The target is an endonuclease from Pleurocapsales.

Target sequence: MKINGWTILFHPLFNDQWQKLLHLVKSLRSRLPTDDFVKHPQVKLFKALTVGIEEKIPNDPKSSYFALRKPLDKYSRLKKMGLPNRYRLFFKVFPQQKVIIILWLGFPRKEGDKKDCPKGYRFAYYRVFAKMVKKGQFPLSLKDLIDSDNGQES

Starting minibinder sequence: QKYYEFRGYIKYLLMTDEEMLEYLKENGISIEDKIEEVKSHPGSDGYEEFLLFMTDIYEKYVKPQQ

Backbone model:
């Protein structure tokens, strides 16, 4: 199914984060009155992610608002737009294939260690994301995406 | 690594009936066509719950006007 003309895929790292959040939100839905449910911080996060993935990102995935600087300039991130402060949703756009891959949700970590952060980025999750990029955990080309998809043997 | 397709069936957690009806109208989506599309993709996150939600909306708001 296309969302505003885009196929949206979740990388396994993000999917693990997403499944944990979805499980929690379903539990909260069954336990809380509606007023308490909609106010819950994790439900607000779930809503912000859902709106970001389904509406904000596919509306203009190549917007400069999502842009990152070198050395992360082959990737993008959503910030604000309903997300809690210091949360970043990292993604990659494949314009020729009309594919968006949601890669990883970065969120606040313990303060203290800012070394190894890319220049101009203050938060530790940028360091974490940059290390994952350096380790080759995310696709850079369509071939990487196709090989992952076709590598399924039962 | 396996990548997972997002289909948005988890909307039932976040929307009222009125919000879903408005969404369908604004995007020109036939509820009957959407129900059939959902039936063709079993195993997506929230599939069963979303199908139930969409069916209830159809019975409640669309069928009586026919």
């Amino acid at each position: 199914m296309k969302i505003n003309g885009w196929t949206i895929l979740f990388h396994p790292l993000f999917n693990d984060q997403w499944q944990k959040l979805l499980h929690l939100v379903k539990s909260l839905r069954s336990r809380l009155p509606t007023d308490d449910f909609v106010k819950h911080p994790q439900v607000k996060l779930f809503k912000a992610l859902t709106v970001g993935i389904e509406e904000k990102i596919p509306n203009d995935p190549k917007s400069s608002y999502f842009a990152l600087r070198k050395p992360l300039d082959k990737y993008s991130r959503l910030k604000k737009m309903g997300l809690p402060n210091r949360y970043r949703l990292f993604f990659k756009v494949f314009p020729q294939q009309k594919v968006i891959i949601i890669l990883w949700l970065g969120f606040p970590r313990k303060e203290g260690d800012k070394k190894d952060c890319p220049k101009g980025y203050r938060f530790a999750y940028y360091r974490v994301f940059a290390k994952m990029v350096k380790k080759g955990q995310f696709p850079l080309s369509l071939k990487d995406l196709i090989d992952s998809d076709n590598g399924q043997e039962s | 690594q396996k990548y997972y397709e997002f289909r948005g069936y988890i909307k039932y957690l976040l929307m009222t009936d009125e919000e879903m009806l408005e969404y369908l109208k604004e995007n020109g989506i036939s509820i009957e066509d959407k129900i059939e599309e959902v039936k063709s993709h079993p195993g997506s996150d929230g599939y069963e719950e979303f199908l139930l939600f969409m069916t209830d909306i159809y019975e409640k708001y669309v069928k009586p006007q026919q």

Every structure here is a computed model, and every binding outcome is a prediction, not a measurement.

What does L52E, in the binder's fourth helix, do to the starting design?

Prediction: Computed binding goes down sharply. Binder L52 has no stable contact with the target, yet with glutamate there the binder cannot be placed reliably. One possibility is that the leucine helps hold the helices together, a job that suits a charged side chain poorly. The starting design remains the current lead.

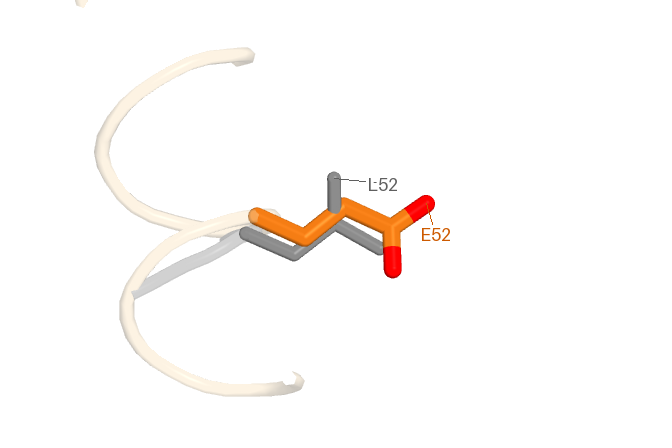
L52E laid onto the earlier design's pose, with the old side chain gray and the new one orange; target residues, blue in close-ups, are too distant to appear here. The close-ups each come from a single predicted structure, whose polar contacts are dashed; the discussion ignores those that don't recur across predictions.

How about reversing a charge in the third helix with K34E?

Prediction: This variant is a poorer predicted binder. Binder K34 only grazes target M1, and the glutamate version has no dependable docked position. So slight a contact does not explain the loss.

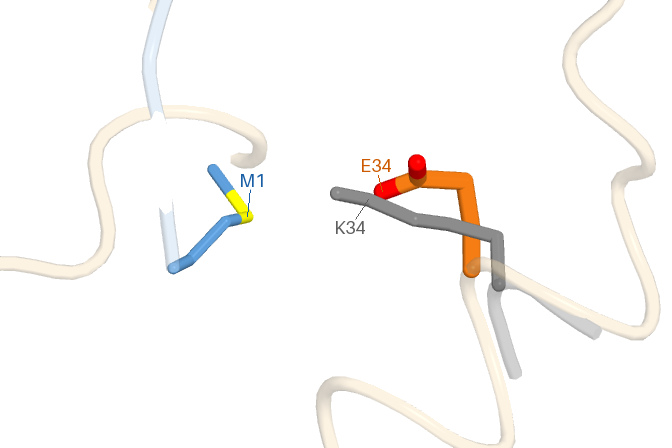
K34E laid onto the earlier design's pose, beside target M1.

What happens when two leucines in the first helix change together, as L13I+L14A?

Prediction: The predicted effect is negative. In the current lead, binder L13 rests against target K26, R29 and F46, while binder L14 lies on target F46, K47 and T50. Isoleucine branches closer to the backbone and alanine is much shorter, so the pair may cover target F46 less well. The variant's placement is uncertain, and neither edit can be blamed alone.

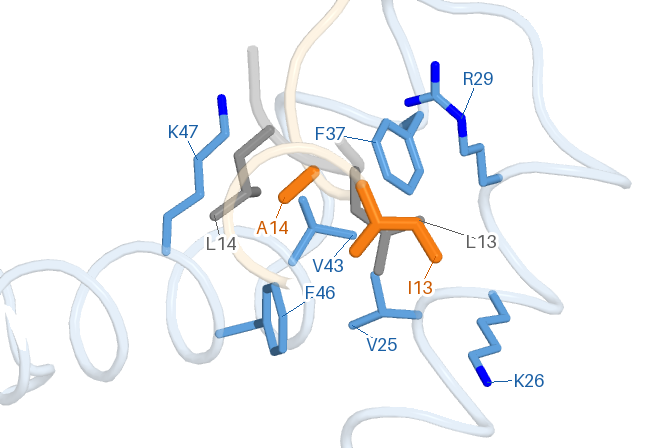
L13I+L14A among target residues including K26, R29, F46 and K47.

And if L13I comes with an edit in the N-terminal loop, as Y3K+L13I?

Prediction: Computed binding goes down a long way. Binder Y3 nestles among target H11, P12, I101, P139 and L145, a largely nonpolar patch that suits a broad ring. Lysine replaces that ring with a flexible, charged chain, and no convincing bound arrangement emerges. The lost ring is a plausible cause, though L13I may contribute by disturbing the fit against target K26, R29 and F46.

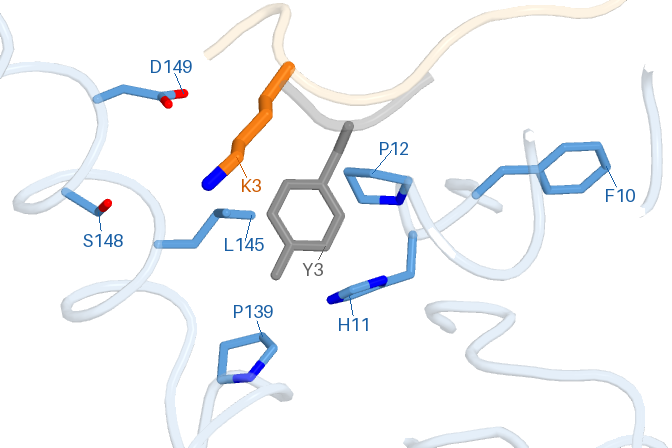
Y3K with nearby target residues, including H11, P12, P139 and L145.

What does the single edit Y3L do at that loop position?

Prediction: It makes a poorer predicted binder than the current lead. Leucine is hydrophobic, but the model can no longer settle where the binder sits. Nonpolar character alone seems insufficient here, perhaps because target prolines P12 and P139 pair better with the flat face of a tyrosine.

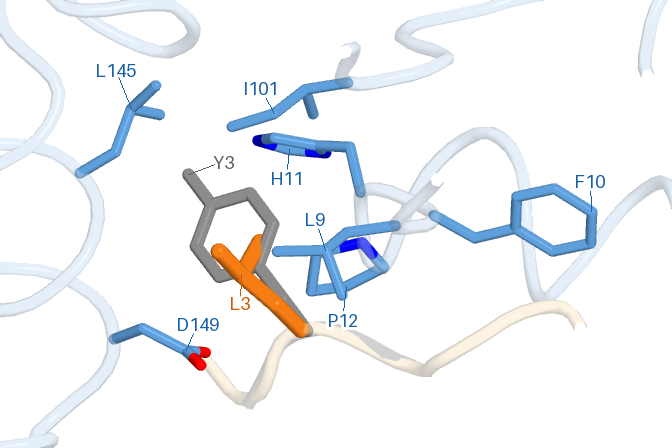
Y3L near target residues including H11, P12, I101 and L145.

One position earlier in the loop, how does K2G fare?

Prediction: Computed binding goes down. Binder K2 merely brushes target P12, so there is little direct contact to lose, yet the variant lacks a well-defined binding mode. Glycine makes a backbone more flexible, which could loosen the stretch that presents binder Y3 to the target.

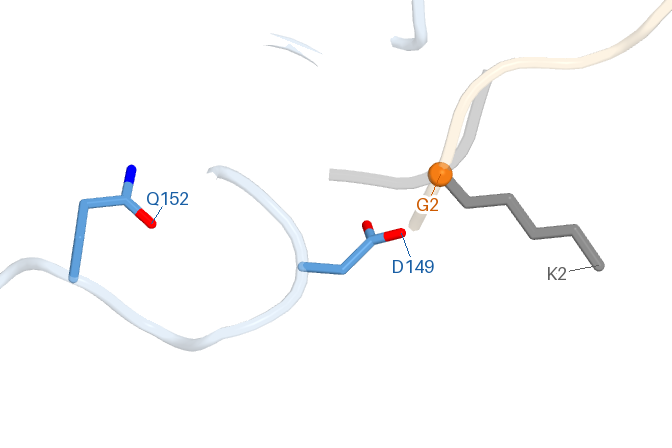
K2G with target D149 and Q152.

What about Q1M, at the very tip of the chain?

Prediction: The predicted effect is negative. Binder Q1 leans on target P12, whereas the methionine finds no lasting partner. Elsewhere, binder L13 loses its packing against target K26 and F46, which suggests that the binder sits differently as a whole.

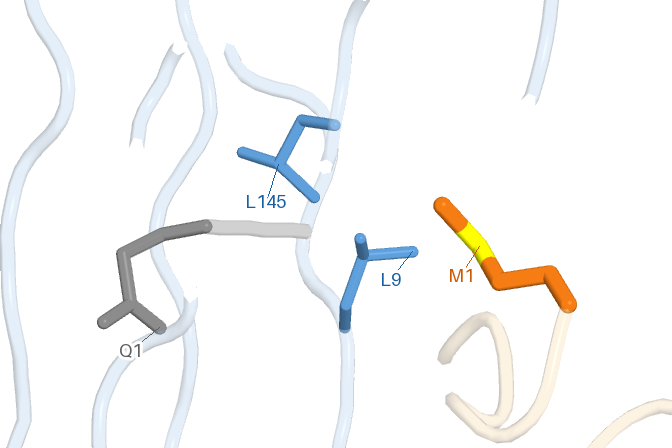
Q1M near target L9 and L145, with the old binder laid onto the new pose.

Back in the first helix, what does K11Y+L13Q do?

Prediction: The result is a much poorer predicted binder, and the starting design is still the current lead. Binder K11 forms a salt bridge with target E54, which an uncharged tyrosine cannot keep. Glutamine, meanwhile, puts a polar amide where binder L13 meets target K26, R29 and the ring of F46. Either change could matter, and the modeled complex is too uncertain to tell them apart.

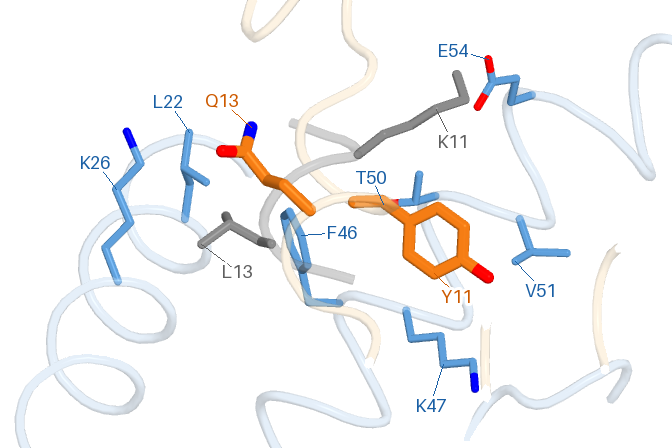
K11Y+L13Q among target residues including K26, F46, T50 and E54.

What comes of editing two separate loops with F6Y+D45V?

Prediction: Computed binding goes up, and this variant becomes the current lead. Binder F6 lies against target I3, I8, F10, I53 and E54 and makes a backbone hydrogen bond with target I8. Tyrosine keeps that bond and most of the packing, and adds a hydrogen bond to target E54, which gives up its salt bridge with binder K11.

At binder position 45, a hydrogen bond to target Q19 is traded for valine packing against target F10 and W18, aromatic residues that suit a nonpolar neighbor. Binder L13 also shifts from target K26 toward W18 and L22. Both edits make chemical sense, but because they arrive together, neither can claim the gain.

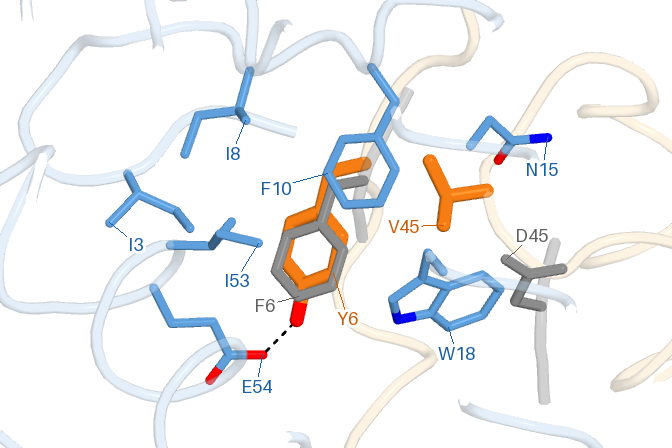
F6Y+D45V with target residues including I8, F10, W18 and E54.

With tyrosine now at binder position 6, what is the effect of Y6K?

Prediction: The predicted effect is strongly negative. Binder Y6 fits against target I3, I8 and F10 while hydrogen bonding to E54. Lysine could in principle pair with that glutamate, but the variant has no reliable placement. A slim, charged chain is probably a poor substitute for a ring among these hydrophobic neighbors.

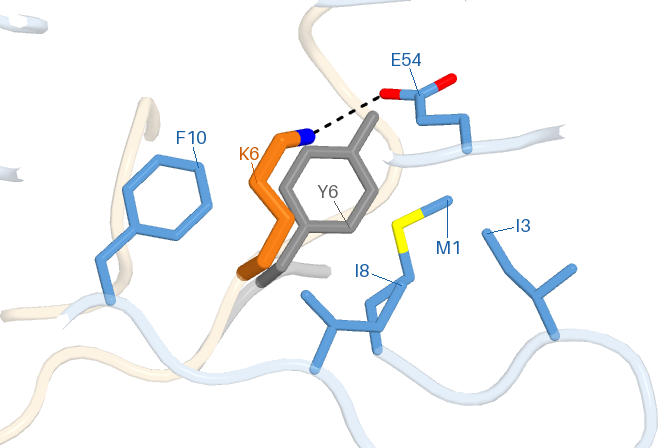
Y6K near target M1, I3, I8, F10 and E54.

How does the current lead respond to L13F+V45S?

Prediction: Computed binding stays about the same, so neither edit is carried forward. In the first helix, binder L13 touches target W18 and L22, while phenylalanine touches L22 and K26. In the loop, serine keeps valine's contact with target F10, loses W18 and hydrogen bonds to N15.

Other contacts rearrange too: binder D17 gains a salt bridge with target R29, while binder L14 loses a backbone hydrogen bond to that arginine. Both edits may be tolerated, or one may offset the other.

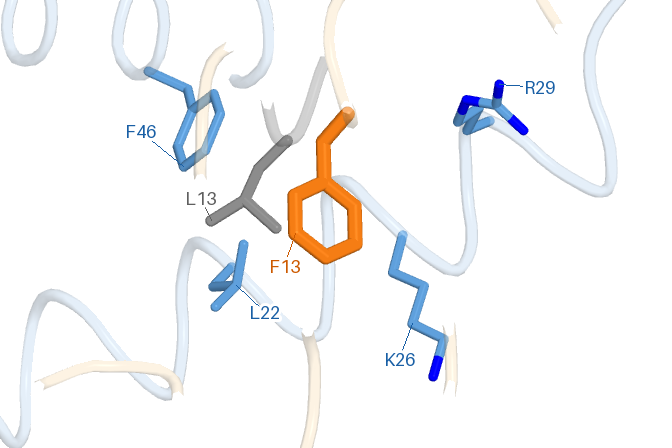
L13F with target L22, K26, R29 and F46, with the old binder laid onto the new pose.

What follows from Y6W+E49L, which changes the N-terminal loop and the fourth helix?

Prediction: Computed binding goes down steeply. The binder's position on the target becomes unclear. Tryptophan is aromatic, but it lacks the tyrosine hydroxyl and may be too bulky for the space by target I3, I8 and F10. In the current lead, binder E49 touches target L22 and hydrogen bonds to Q19 and H23, bonds that a leucine side chain cannot make. The loss could come from either edit or both.

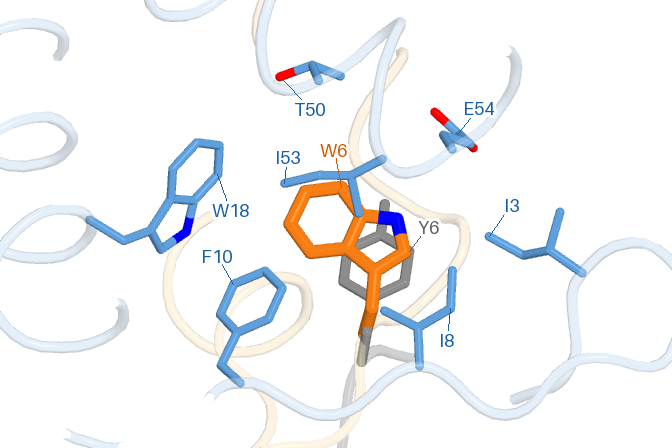
Y6W among target residues including I3, I8, F10, I53 and E54.

What if a side chain in the first helix is shortened, as in I10A?

Prediction: This is a better predicted binder, and it takes over as the current lead. Binder I10 presses against target W18, F46 and T50, and alanine retains only the contact with F46. However, binder Y6 now reaches target I53, and binder R7 meets target M1. The smaller residue may let the neighboring loop settle more closely, and alanine also favors a helical backbone. A side chain that touches more of the target is not always the better fit.

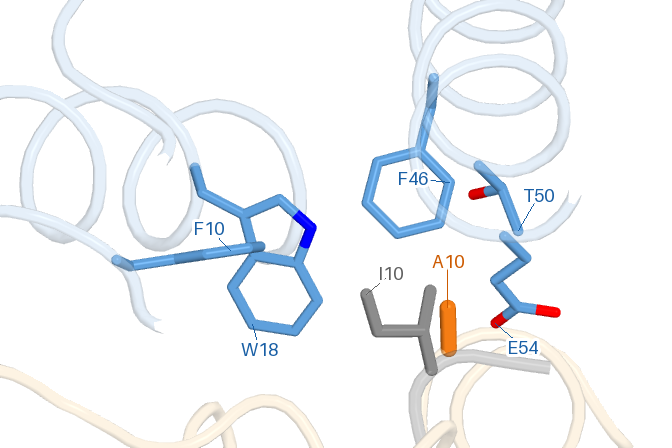
I10A facing target residues including W18, F46 and T50.

What does the charge reversal E5R do in the N-terminal loop?

Prediction: The predicted effect is roughly neutral, and the current lead keeps E5. That glutamate hydrogen bonds to the backbone of target M1 and rests on target L9. Arginine gives up the bond but lies along target T7 and L9. Elsewhere, binder E49 gains a hydrogen bond to target Q19, and binder R7 loses touch with target M1. The sign of the charge seems to matter little here, perhaps because either side chain can lean on target L9.

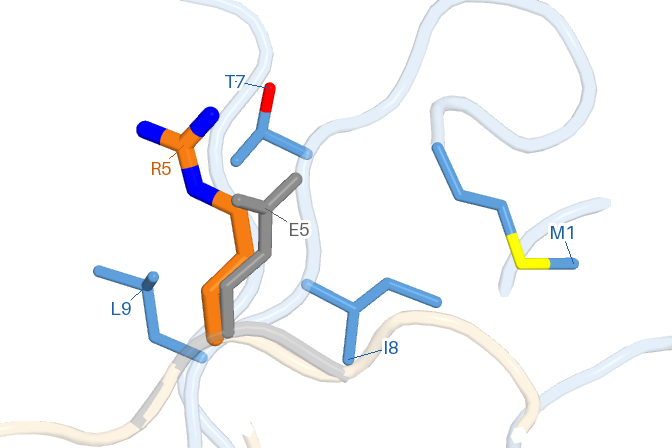
E5R beside target M1, T7, I8 and L9.

Moving to the second helix, how does M20I fare?

Prediction: The predicted effect is positive, and M20I joins the current lead. Binder M20 has no persistent contact with the target, and isoleucine only skims target R29, so direct contact hardly explains the gain. In the first helix, binder A10 picks up target W18, binder L13 picks up target K26, and the backbone hydrogen bond to target R29 passes from binder L14 to L13. The stiffer, branched side chain may be adjusting how that helix is presented.

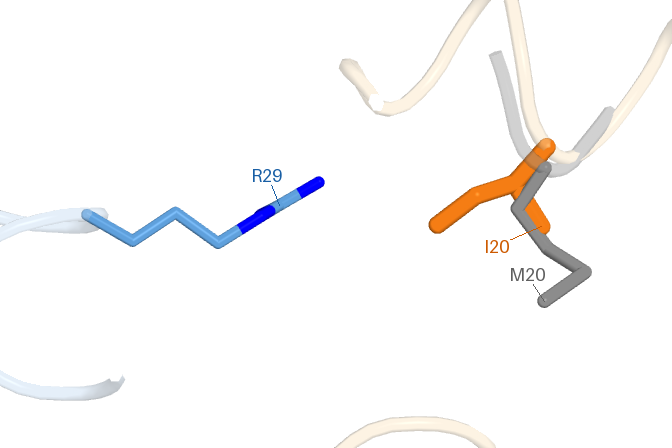
M20I near target R29, with the old binder laid onto the new pose.

What happens with G46L+E49D, in the fourth helix and the loop before it?

Prediction: Computed binding goes down by a wide margin. Binder G46 makes only glancing contact with target Q19 and L22, and leucine there rests on L22. Binder E49 lies against target L22 and K26, with a backbone hydrogen bond to K26. The shorter aspartate loses L22 and that bond but forms a salt bridge with K26.

These new contacts look attractive, but binder R7, A10 and V45 part from target M1, T50 and F10, respectively. Added bulk at position 46 may push the surfaces apart, though its effect cannot be separated from that of E49D.

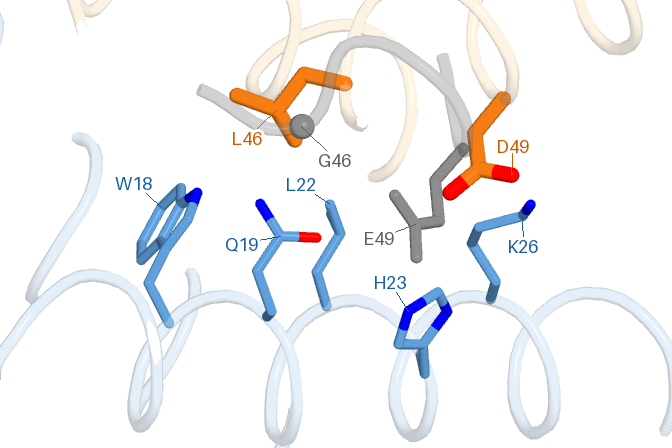
G46L+E49D with target W18, Q19, L22, H23 and K26.

And V45L+F53Y, in the same loop and helix?

Prediction: This variant is a far poorer predicted binder. Leucine at binder position 45 touches target F10 and W18, just as valine does. Binder F53 lies across target K26 and R29, while tyrosine drops K26 and adds a hydrogen bond to R29.

Across the interface, binder Y6 loses target I3, and binder A10 exchanges target W18 and T50 for L22, although the salt bridge between binder K11 and target E54 returns. One or both of the larger side chains may shift the binder out of its closer fit.

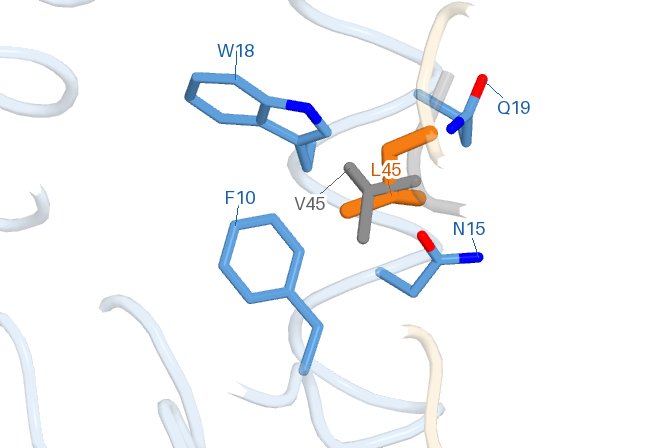
V45L near target F10, N15, W18 and Q19.

The best design overall carries F6Y+I10A+M20I+D45V. It is a far better predicted binder than the starting design, and its interface is modeled with confidence.

Final minibinder sequence: QKYYEYRGYAKYLLMTDEEILEYLKENGISIEDKIEEVKSHPGSVGYEEFLLFMTDIYEKYVKPQQ

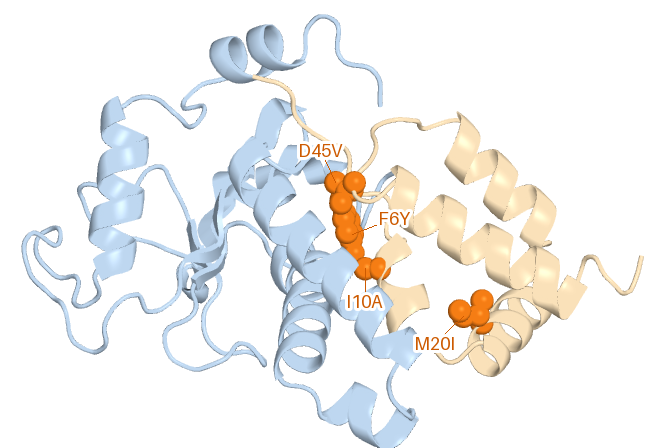
The whole final complex, with the target pale blue, the binder pale orange and the side chains that differ from the start as orange spheres.

So what does this target want from a binder? The predictions favor an N-terminal loop that pairs its backbone with target I8 and F10 and carries two aromatic anchors. Binder Y3 sits among target H11, P12, I101 and P139, while binder Y6 covers target I3, I8, F10 and I53 and hydrogen bonds to E54. Between them, position 5 accepts either glutamate or arginine.

In the first helix, the predictions favor a small alanine at position 10, facing target W18, F46 and T50, with larger hydrophobic residues at 13 and 14, both leucine in the best design. Isoleucine at 20 appears to help indirectly. Binder V45 lies on target F10 and W18, and binder D17, E49 and F53 together cover target L22, K26 and R29, though no variant isolates their contributions.

The predictions argue against replacing either aromatic anchor with lysine or Y3 with leucine, and against Q1M, K2G, K34E and L52E, even though those positions touch the target little or not at all. Extra bulk at 6, 45, 46 or 53 also deserves caution, with the caveat that each appears only in paired edits. A new hydrogen bond or salt bridge is no guarantee of better computed binding when packing elsewhere is lost.